# Antibody variants against a VOC family protein from Chloroflexota

The target is a VOC family protein from Chloroflexota: MHTGMLWFDNDPRTTLSIKIQKAMDFYNKKFGRIPDLCLVHPSMLDSGQRQVELGKLVIRPYKPVMPGHLWIGVEDQK

The starting antibody Fv, with each chain numbered sequentially: VH: QVQLVQSGAEVKKPGSSVKVSCKASGYTFTDDVISWVRQAPGQGLEWIGGIYPKWGVINYNAKFQGRVTITVDKSTTTAYMELSSLRSEDTAVYFCARSTGDGMPAALDVWGQGTTVTVSS VL: DIQMTQSPSSLSASVGDRVTITCKASQSGIEDVAWYQQKPGKAPKFLIYATSERASGVPDRFSGSGSGTDFTLTISSLQPEDFATYFCQQVLVYRWTFGQGTKLEIK

A model of the two together, with the target as the first chain:
Amino acid sequence: MHTGMLWFDNDPRTTLSIKIQKAMDFYNKKFGRIPDLCLVHPSMLDSGQRQVELGKLVIRPYKPVMPGHLWIGVEDQK
Amino acid sequence: QVQLVQSGAEVKKPGSSVKVSCKASGYTFTDDVISWVRQAPGQGLEWIGGIYPKWGVINYNAKFQGRVTITVDKSTTTAYMELSSLRSEDTAVYFCARSTGDGMPAALDVWGQGTTVTVSS
Amino acid sequence: DIQMTQSPSSLSASVGDRVTITCKASQSGIEDVAWYQQKPGKAPKFLIYATSERASGVPDRFSGSGSGTDFTLTISSLQPEDFATYFCQQVLVYRWTFGQGTKLEIK
Repeated sequence: MHTGMLWFDNDPRTTLSIKIQKAMDFYNKKFGRIPDLCLVHPSMLDSGQRQVELGKLVIRPYKPVMPGHLWIGVEDQK
Repeated sequence: QVQLVQSGAEVKKPGSSVKVSCKASGYTFTDDVISWVRQAPGQGLEWIGGIYPKWGVINYNAKFQGRVTITVDKSTTTAYMELSSLRSEDTAVYFCARSTGDGMPAALDVWGQGTTVTVSS
Repeated sequence: DIQMTQSPSSLSASVGDRVTITCKASQSGIEDVAWYQQKPGKAPKFLIYATSERASGVPDRFSGSGSGTDFTLTISSLQPEDFATYFCQQVLVYRWTFGQGTKLEIK
């Protein structure tokens, strides 16, 4: 089951991790759940990175998510 | 003032193509996604696809894959949508729309005025 | 694909009425729904994002709620300028889909 939201943040003054933190904070506040998965376009990650972690959140490249966006949500099967 | 201004109405024959332009102003063109949405007469809205102009990355609705081409010209801050092999059911108003600003859930916050495309023999 | 089904498809109401429009997703787990207002011959106008957040300049009488498969737009006291067609939209990674619209008419 894929539950989440698409988030836009292209502010050049903030890092990807700050953008993800903002999206996580909004998601948690609004929907009452802590996200565990973030999908971003491969171009937003360092070359060769297949998976990155931010605490318990997994950040994964995924071409269908356009640059300037991130998908944040839960991959939870329970 | 953010503004999206579209090209004028088109009348086309079945089997031909149409290319609609969307001139953007009032913001940094390369920073925001432009989407294309259509509305057939008396019908709802249908997302066609979108482009991130900075890197030219495009997502298409699978329904239109193979018939639609979305492009941008950064020097004129203009987005284009070309739909080929036109059929009568492609008769619609075609809108371009910009994504919401930074640090927000994605939505279409600014819309062009629409371009009517009529496909008839 | 996730289908968004709106009900009713049309609605007649009077100025001052409280109106509720619903939008049902074909799959559960939808949490981010946007709402748009469209008047005849005009482009849609951005109204609600993230299910319940009003866009800038949208009056307090508009509110959104819902989770899972069931989402609502409520207008607490209709004004003459509120007679329009309303669309819900879901946003997912693969593709965005809209409801078929609800036309709100003067009684």

All structures and binding outcomes here are computed predictions, and none comes from an experiment.

1. Light-chain Ser52 lies in CDR-L2 of the starting design, whose placement on the target is too uncertain to assign contacts. What happens to binding with the change of Ser52 to Asn? Predicted binding stays about level. The placement remains uncertain, and the starting design is still the parent sequence, the one on which the next step builds.

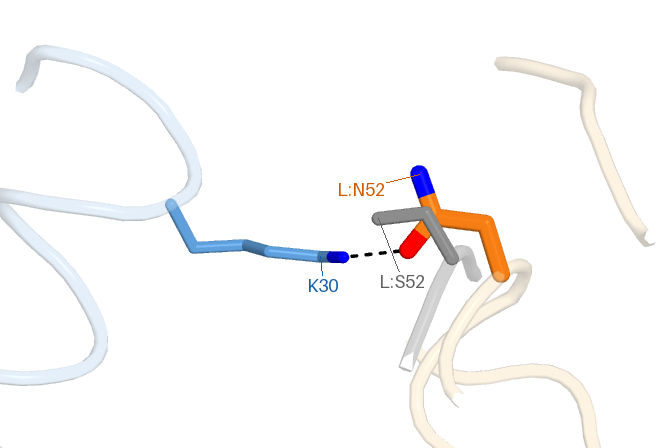
Light-chain Ser52 to Asn near target Lys30, with the old side chain gray, the new one orange and the target blue. In every panel, a dashed line is a polar contact in that particular model; the discussion ignores those that don't recur across predictions.

2. Heavy-chain Tyr52, in CDR-H2, likewise has no reliable contacts. What does changing Tyr52 to Arg do to affinity? It lowers the predicted affinity, and Tyr stays. Neither version settles on the target, so contacts cannot explain the difference.

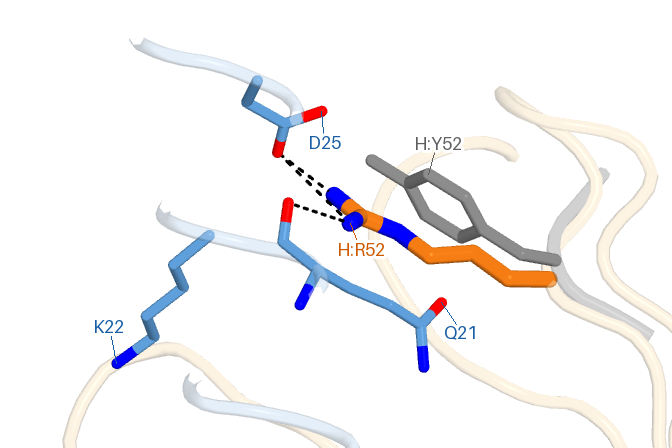
Heavy-chain Tyr52 to Arg with target Gln21, Lys22 and Asp25, the old binder overlaid on the new pose.

3. At the same position, is heavy-chain Tyr52 to Gln harmful or helpful to the complex? It is predicted to help, and this variant becomes the parent sequence. The antibody now takes a definite position, with Gln52 against target Pro67. A side chain smaller than Tyr or Arg may fit more easily beside this target loop.

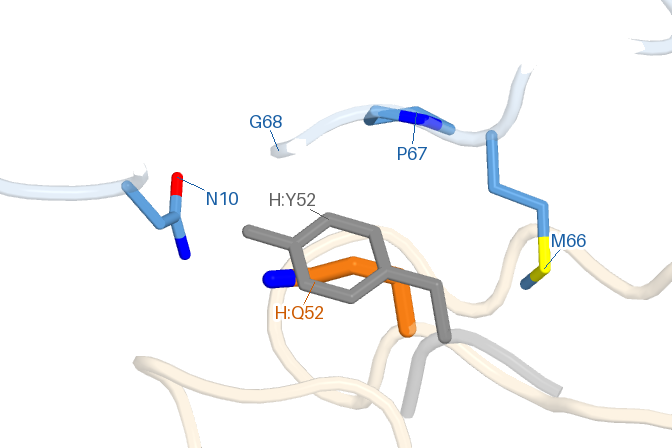
Heavy-chain Tyr52 to Gln with target Asn10, Met66, Pro67 and Gly68.

4. Heavy-chain Pro105, in CDR-H3, rests against target Trp7 and Phe26. Does Pro105 to Ala give a poorer binder than the parent sequence? Yes, it is modelled as poorer, and Pro stays. The variant cannot be placed reliably. Proline probably both offers a nonpolar surface to the aromatic rings and holds the loop in shape.

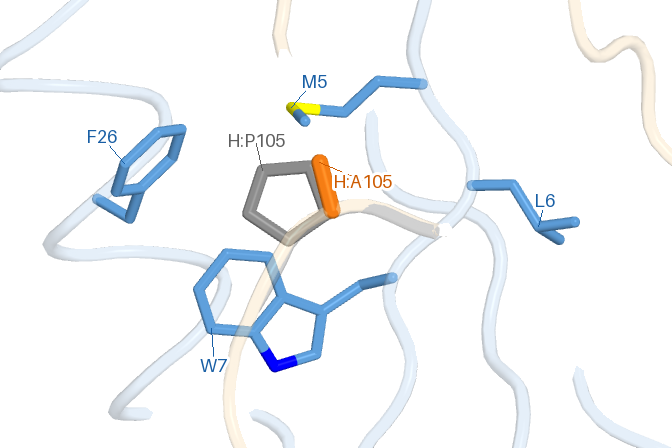
Heavy-chain Pro105 to Ala with target Met5, Leu6, Trp7 and Phe26.

5. Heavy-chain Asp102, in CDR-H3, lies against target Asp9, Asn10 and Asp11, close to like charges, and hydrogen-bonds to the backbone of target Asn10. How does Asp102 to Ser alter the interaction? The computed interaction is essentially unaltered, so Asp remains. Ser touches target Asp9 and hydrogen-bonds to the backbone of target Asn10 and Asp11. Relief from charge repulsion may be offset by reduced packing.

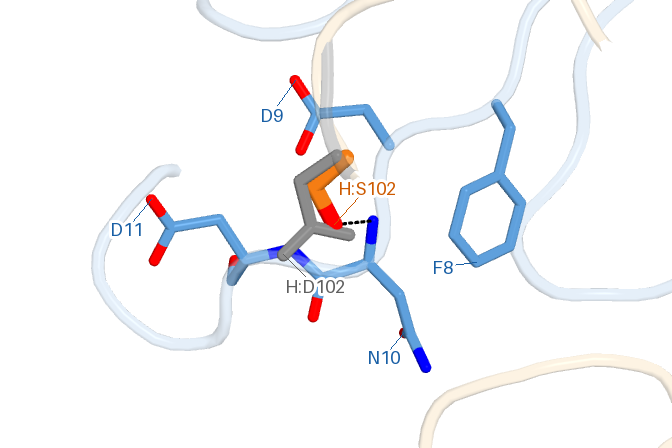
Heavy-chain Asp102 to Ser with target Phe8, Asp9, Asn10 and Asp11.

6. Consider heavy-chain Ile51 to Asn, at a CDR-H2 position that only grazes target Met66. Does it raise, lower or preserve binding? It is expected to preserve it, and the parent sequence stands. Asn grazes the same residue, which suggests this side chain matters little to the interface. Elsewhere, heavy-chain Trp55 meets target Asn10 and heavy-chain Pro105 meets target Met5, without evident benefit.

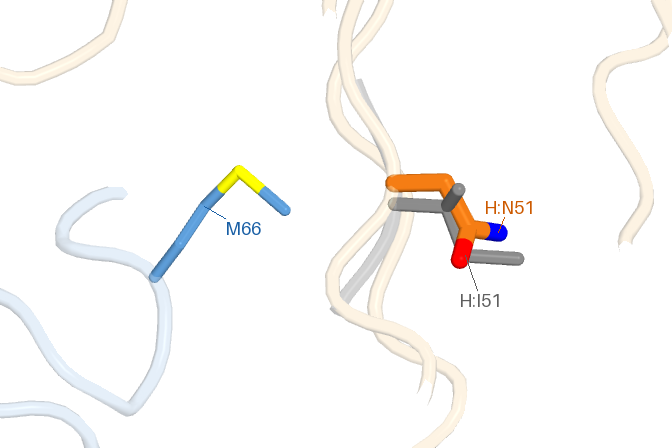
Heavy-chain Ile51 to Asn with target Met66.

7. In CDR-H1, heavy-chain Asp32 touches target Phe8, and heavy-chain Val33 touches target Met66 and His69. In CDR-H3, heavy-chain Met104 shares a backbone hydrogen bond with target Phe8. What happens when the antibody carries Asp32 to Tyr, Val33 to Leu and Met104 to Ser together? Predicted binding stays level, and none is kept. Each new residue makes its predecessor's contacts, though heavy-chain Gln52 leaves target Pro67. A bond between backbones plausibly tolerates a different side chain at heavy-chain position 104.

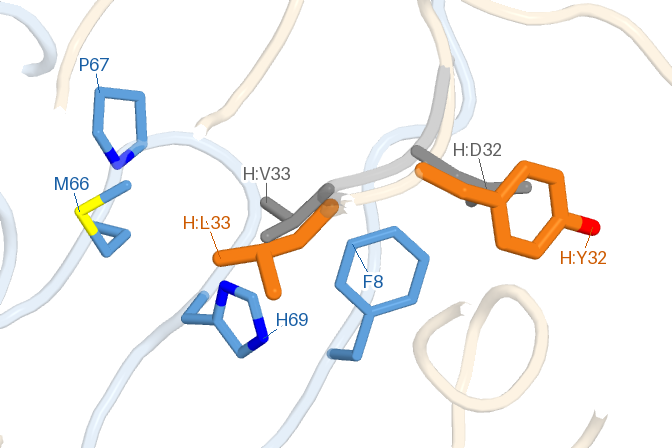
Heavy-chain Val33 to Leu and Asp32 to Tyr with target Phe8, Met66, Pro67 and His69.

8. Heavy-chain Ser99, in CDR-H3, contacts target Phe8. In CDR-L1, light-chain Gly29 skims target His2, Thr3 and Gly4, while light-chain Glu31 lies against target Thr3, Tyr27 and Phe31, hydrogen-bonds to that tyrosine and forms a salt bridge with target Arg33. What do Ser99 to Phe, Gly29 to Lys and Glu31 to Met together do to affinity? They lower the predicted affinity sharply and are dropped. The antibody no longer has a dependable position. Met cannot keep the salt bridge, and Phe and Lys may crowd sites that held small residues, but their effects cannot be separated.

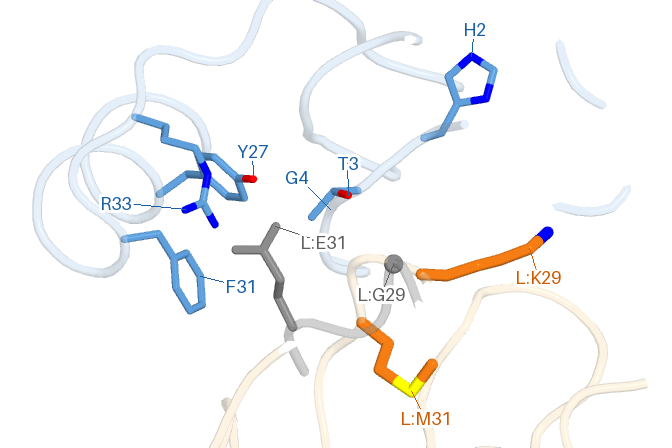
Light-chain Glu31 to Met and Gly29 to Lys, overlaid on the earlier pose, with target His2, Thr3, Gly4, Tyr27, Phe31 and Arg33.

9. Heavy-chain Asp102 still lies along the target's acidic loop, bonded to the backbone of target Asn10. Is Asp102 to Pro harmful or helpful? It is predicted to be harmful, so Asp stays. Pro touches target Phe8 and Asp9 but makes no hydrogen bond, and heavy-chain Val57 loses contact with target His41. Since Ser also removes the charge and is tolerated, the likely cost is the missing bond or proline's rigid backbone.

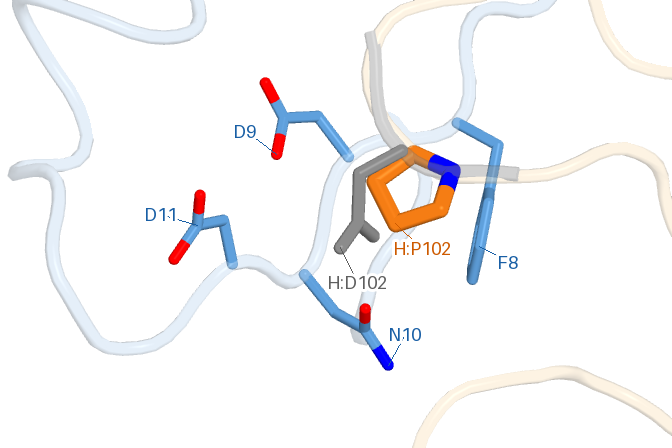
Heavy-chain Asp102 to Pro with target Phe8, Asp9, Asn10 and Asp11.

10. Heavy-chain Asp31, in CDR-H1, hydrogen-bonds through its backbone to target Asn10. Light-chain Glu53, in CDR-L2, lies against target Lys30 in a salt bridge, and light-chain Leu92, in CDR-L3, has no consistent partner. Do Asp31 to Ser, Glu53 to Asp and Leu92 to Tyr together give a poorer binder? No, the variant is modelled as a far better binder and becomes the parent sequence. Ser keeps the backbone bond and Asp keeps the salt bridge. Tyr reaches target His2 and Trp71 and hydrogen-bonds to that histidine's backbone. Heavy-chain Trp55 and Pro105 gain target Asn10 and Met5 respectively, while light-chain Ala50 trades target Phe26 for a backbone hydrogen bond to target Lys30. The tyrosine's reach may help, as may less negative charge near the target's acidic loop, but no change is tested alone.

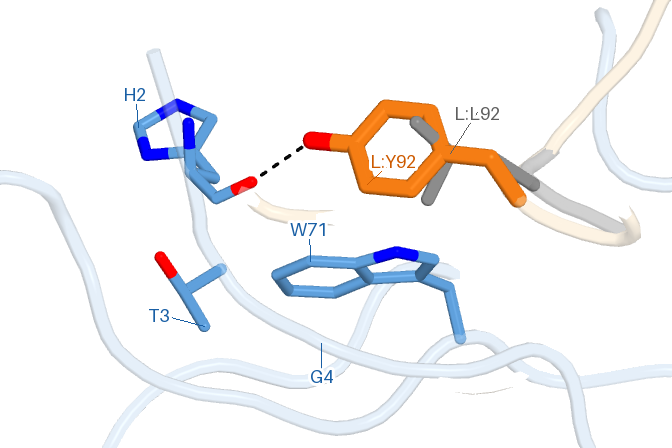
Light-chain Leu92 to Tyr with target His2, Thr3, Gly4 and Trp71.

11. Light-chain Ile30, in CDR-L1, only brushes target Gly4. How does Ile30 to Thr alter the interaction? The computed interaction is enhanced, and Thr joins the parent sequence. Thr itself just brushes target Thr3 and Gly4. However, light-chain Ser28 now hydrogen-bonds to target Asp76, light-chain Val93 meets target Leu39, and light-chain Ala50 returns from target Lys30 to Phe26. Heavy-chain Trp55 leaves target Asn10, and heavy-chain Asp102 loses a bond to the backbone of target Asp11. The benefit seems indirect, perhaps because a smaller, more polar residue lets the light-chain loops settle.

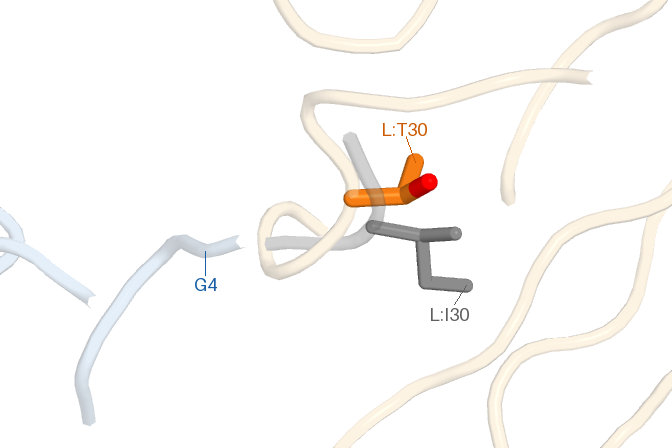
Light-chain Ile30 to Thr with target Gly4.

12. Consider heavy-chain Asp32 to Tyr alone, where Asp touches target Phe8. Does it raise, lower or preserve binding? It is expected to preserve it, and Asp is retained. Tyr touches the same residue, so an aromatic ring apparently adds little here.

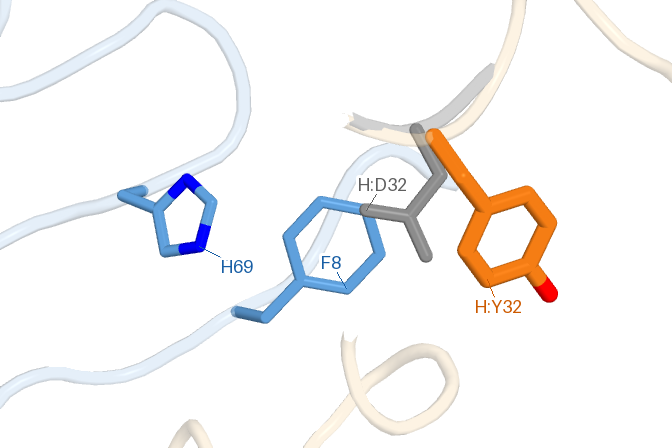
Heavy-chain Asp32 to Tyr with target Phe8 and His69.

13. Heavy-chain Asn59, in CDR-H2, hydrogen-bonds to the backbone of target Pro64 and rests on target Met66. What happens to binding with Asn59 to Asp? Predicted binding deteriorates, and Asn stays. Asp makes only glancing contact with those residues, probably because it cannot donate a hydrogen bond to the proline's carbonyl as an amide can. Light-chain contacts with target Met1, Leu39 and Asp76 are also lost, and new bonds to the target backbone at Met1 and Asp11 do not appear to compensate.

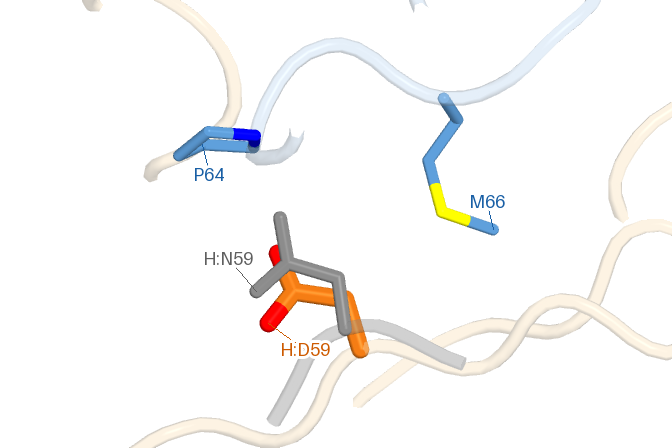
Heavy-chain Asn59 to Asp with target Pro64 and Met66.

14. Light-chain Gly29 now shares a backbone hydrogen bond with Gly4 in a target strand. What does Gly29 to Ile do to affinity? It greatly lowers the predicted affinity, and Gly is kept. The variant has no trustworthy placement. Close backbone pairing probably needs glycine's small size or flexibility, which also fits the result with Lys in step 8.

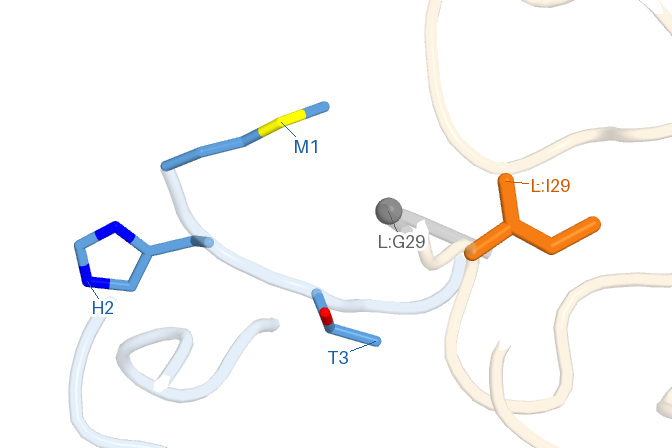
Light-chain Gly29 to Ile, overlaid on the earlier pose, with target Met1, His2 and Thr3.

15. Heavy-chain Gly101, in CDR-H3, makes only faint contact with target Phe8. Is Gly101 to Asp harmful or helpful? It is predicted to be very harmful and is discarded. The complex becomes too uncertain to assign contacts. An added side chain may distort the loop where it pairs with the target backbone, or bring unwelcome charge near target Asp9.

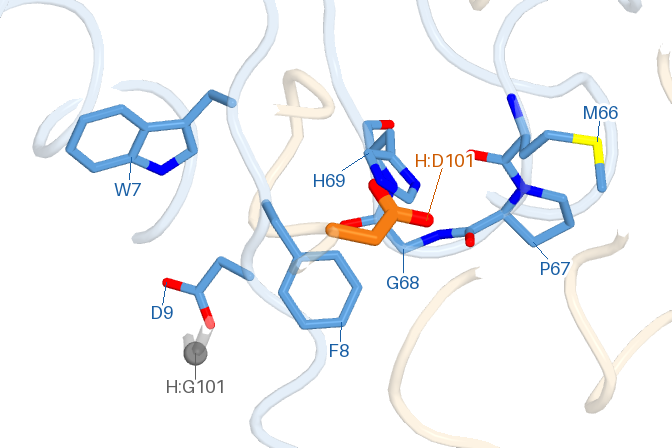
Heavy-chain Gly101 to Asp, overlaid on the earlier pose, with target Trp7 through Asp9 and Met66 through His69.

16. Light-chain Ala50, in CDR-L2, sits against Phe26 on a target helix. Does Ala50 to Gln give a poorer binder? Yes, it is modelled as far poorer, and Ala remains. Gln touches target Met5, Phe26, Lys30 and Phe31, but heavy-chain Pro105 loses target Met5, and light-chain Ser28 and Val93 lose target Asp76 and Leu39. The longer side chain may act as a wedge, making its own contacts at the expense of the wider fit.

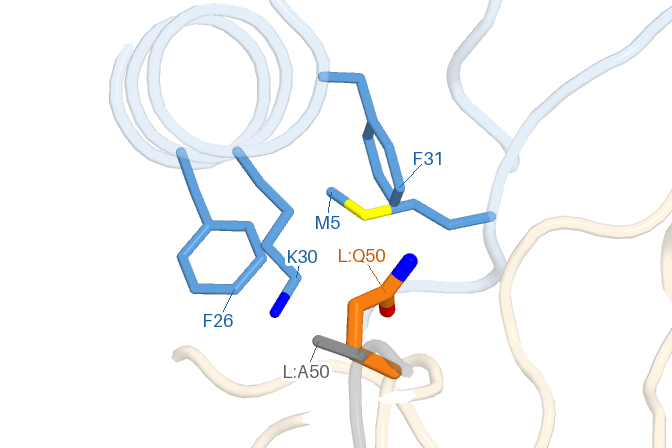
Light-chain Ala50 to Gln with target Met5, Phe26, Lys30 and Phe31.

17. Heavy-chain Gln52 leans on target Pro67. How does Gln52 to Ile alter the interaction? The computed interaction is about as strong as before, so Gln stays. Ile leans on target Met66 instead. Heavy-chain Trp55 gains target Asn10, while heavy-chain Asp32, Val33 and Val57 lose target Phe8, Met66 and His41 respectively. Taken with Tyr and Arg, this suggests that moderate size matters more here than polarity.

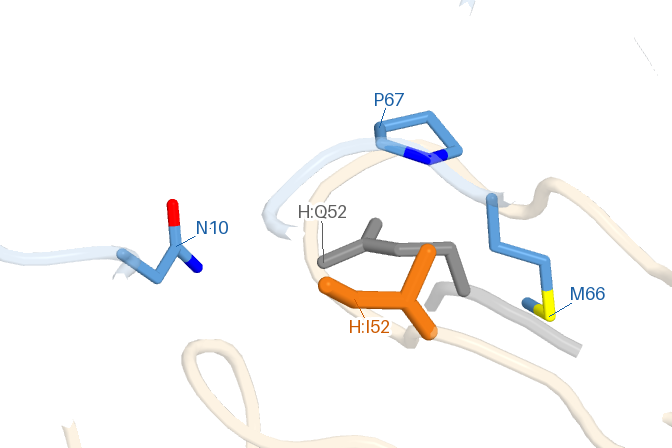
Heavy-chain Gln52 to Ile with target Asn10, Met66 and Pro67.

18. Consider light-chain Val91 to Asp, at a CDR-L3 position that nestles against target Leu6. Does it raise, lower or preserve binding? It is expected to lower it severely, and Val is retained. Asp finds no lasting partner, heavy-chain Gln52 and Pro105 lose target Pro67 and Met5, and light-chain Ser28 loses its bond to target Asp76. A carboxylate is costly to strip of water and probably cannot replace a nonpolar contact with leucine.

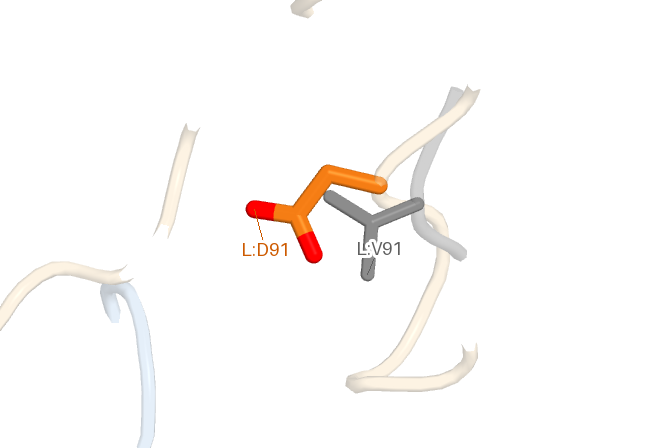
Light-chain Val91 to Asp, the old binder overlaid on the new pose, with no target residue near enough to draw.

The best design overall comes from step 11 and is predicted to bind far better than the start, with a confidently modelled interface. It carries heavy-chain Asp31 to Ser and Tyr52 to Gln, and light-chain Ile30 to Thr, Glu53 to Asp and Leu92 to Tyr.

Its sequence is: VH: QVQLVQSGAEVKKPGSSVKVSCKASGYTFTSDVISWVRQAPGQGLEWIGGIQPKWGVINYNAKFQGRVTITVDKSTTTAYMELSSLRSEDTAVYFCARSTGDGMPAALDVWGQGTTVTVSS VL: DIQMTQSPSSLSASVGDRVTITCKASQSGTEDVAWYQQKPGKAPKFLIYATSDRASGVPDRFSGSGSGTDFTLTISSLQPEDFATYFCQQVYVYRWTFGQGTKLEIK

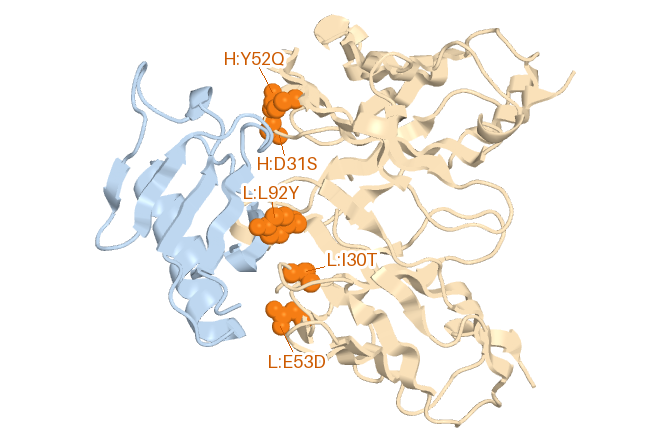
The final complex, with the target pale blue, the antibody pale orange and side chains that differ from the start as orange spheres.

The predictions favor a binder that pairs its backbone with the target strand from Gly4 through Phe8, using light-chain Gly29 and Glu31 and heavy-chain Gly103, Met104 and Ala106. Nonpolar side chains flank this pairing: heavy-chain Pro105 on target Met5, Trp7 and Phe26, and light-chain Val91, Tyr94 and Trp96 on target Leu6. Light-chain Tyr92, introduced alongside other changes, extends the interface to target His2 and Trp71, and Thr is preferred to Ile at light-chain position 30.

Around the target helix, the favored design has a small residue at light-chain position 50 and acids at light-chain positions 31 and 53, facing target Arg33 and Lys30. At the target loops, it has a medium-sized residue at heavy-chain position 52, a hydrogen-bond donor at heavy-chain position 59 and a side chain able to hydrogen-bond at heavy-chain position 102.

The predictions argue against bulk at light-chain Gly29, light-chain Ala50 or heavy-chain position 52, and against Asp in place of light-chain Val91, heavy-chain Asn59 or heavy-chain Gly101. They favor keeping proline at heavy-chain position 105 and avoiding it at heavy-chain position 102.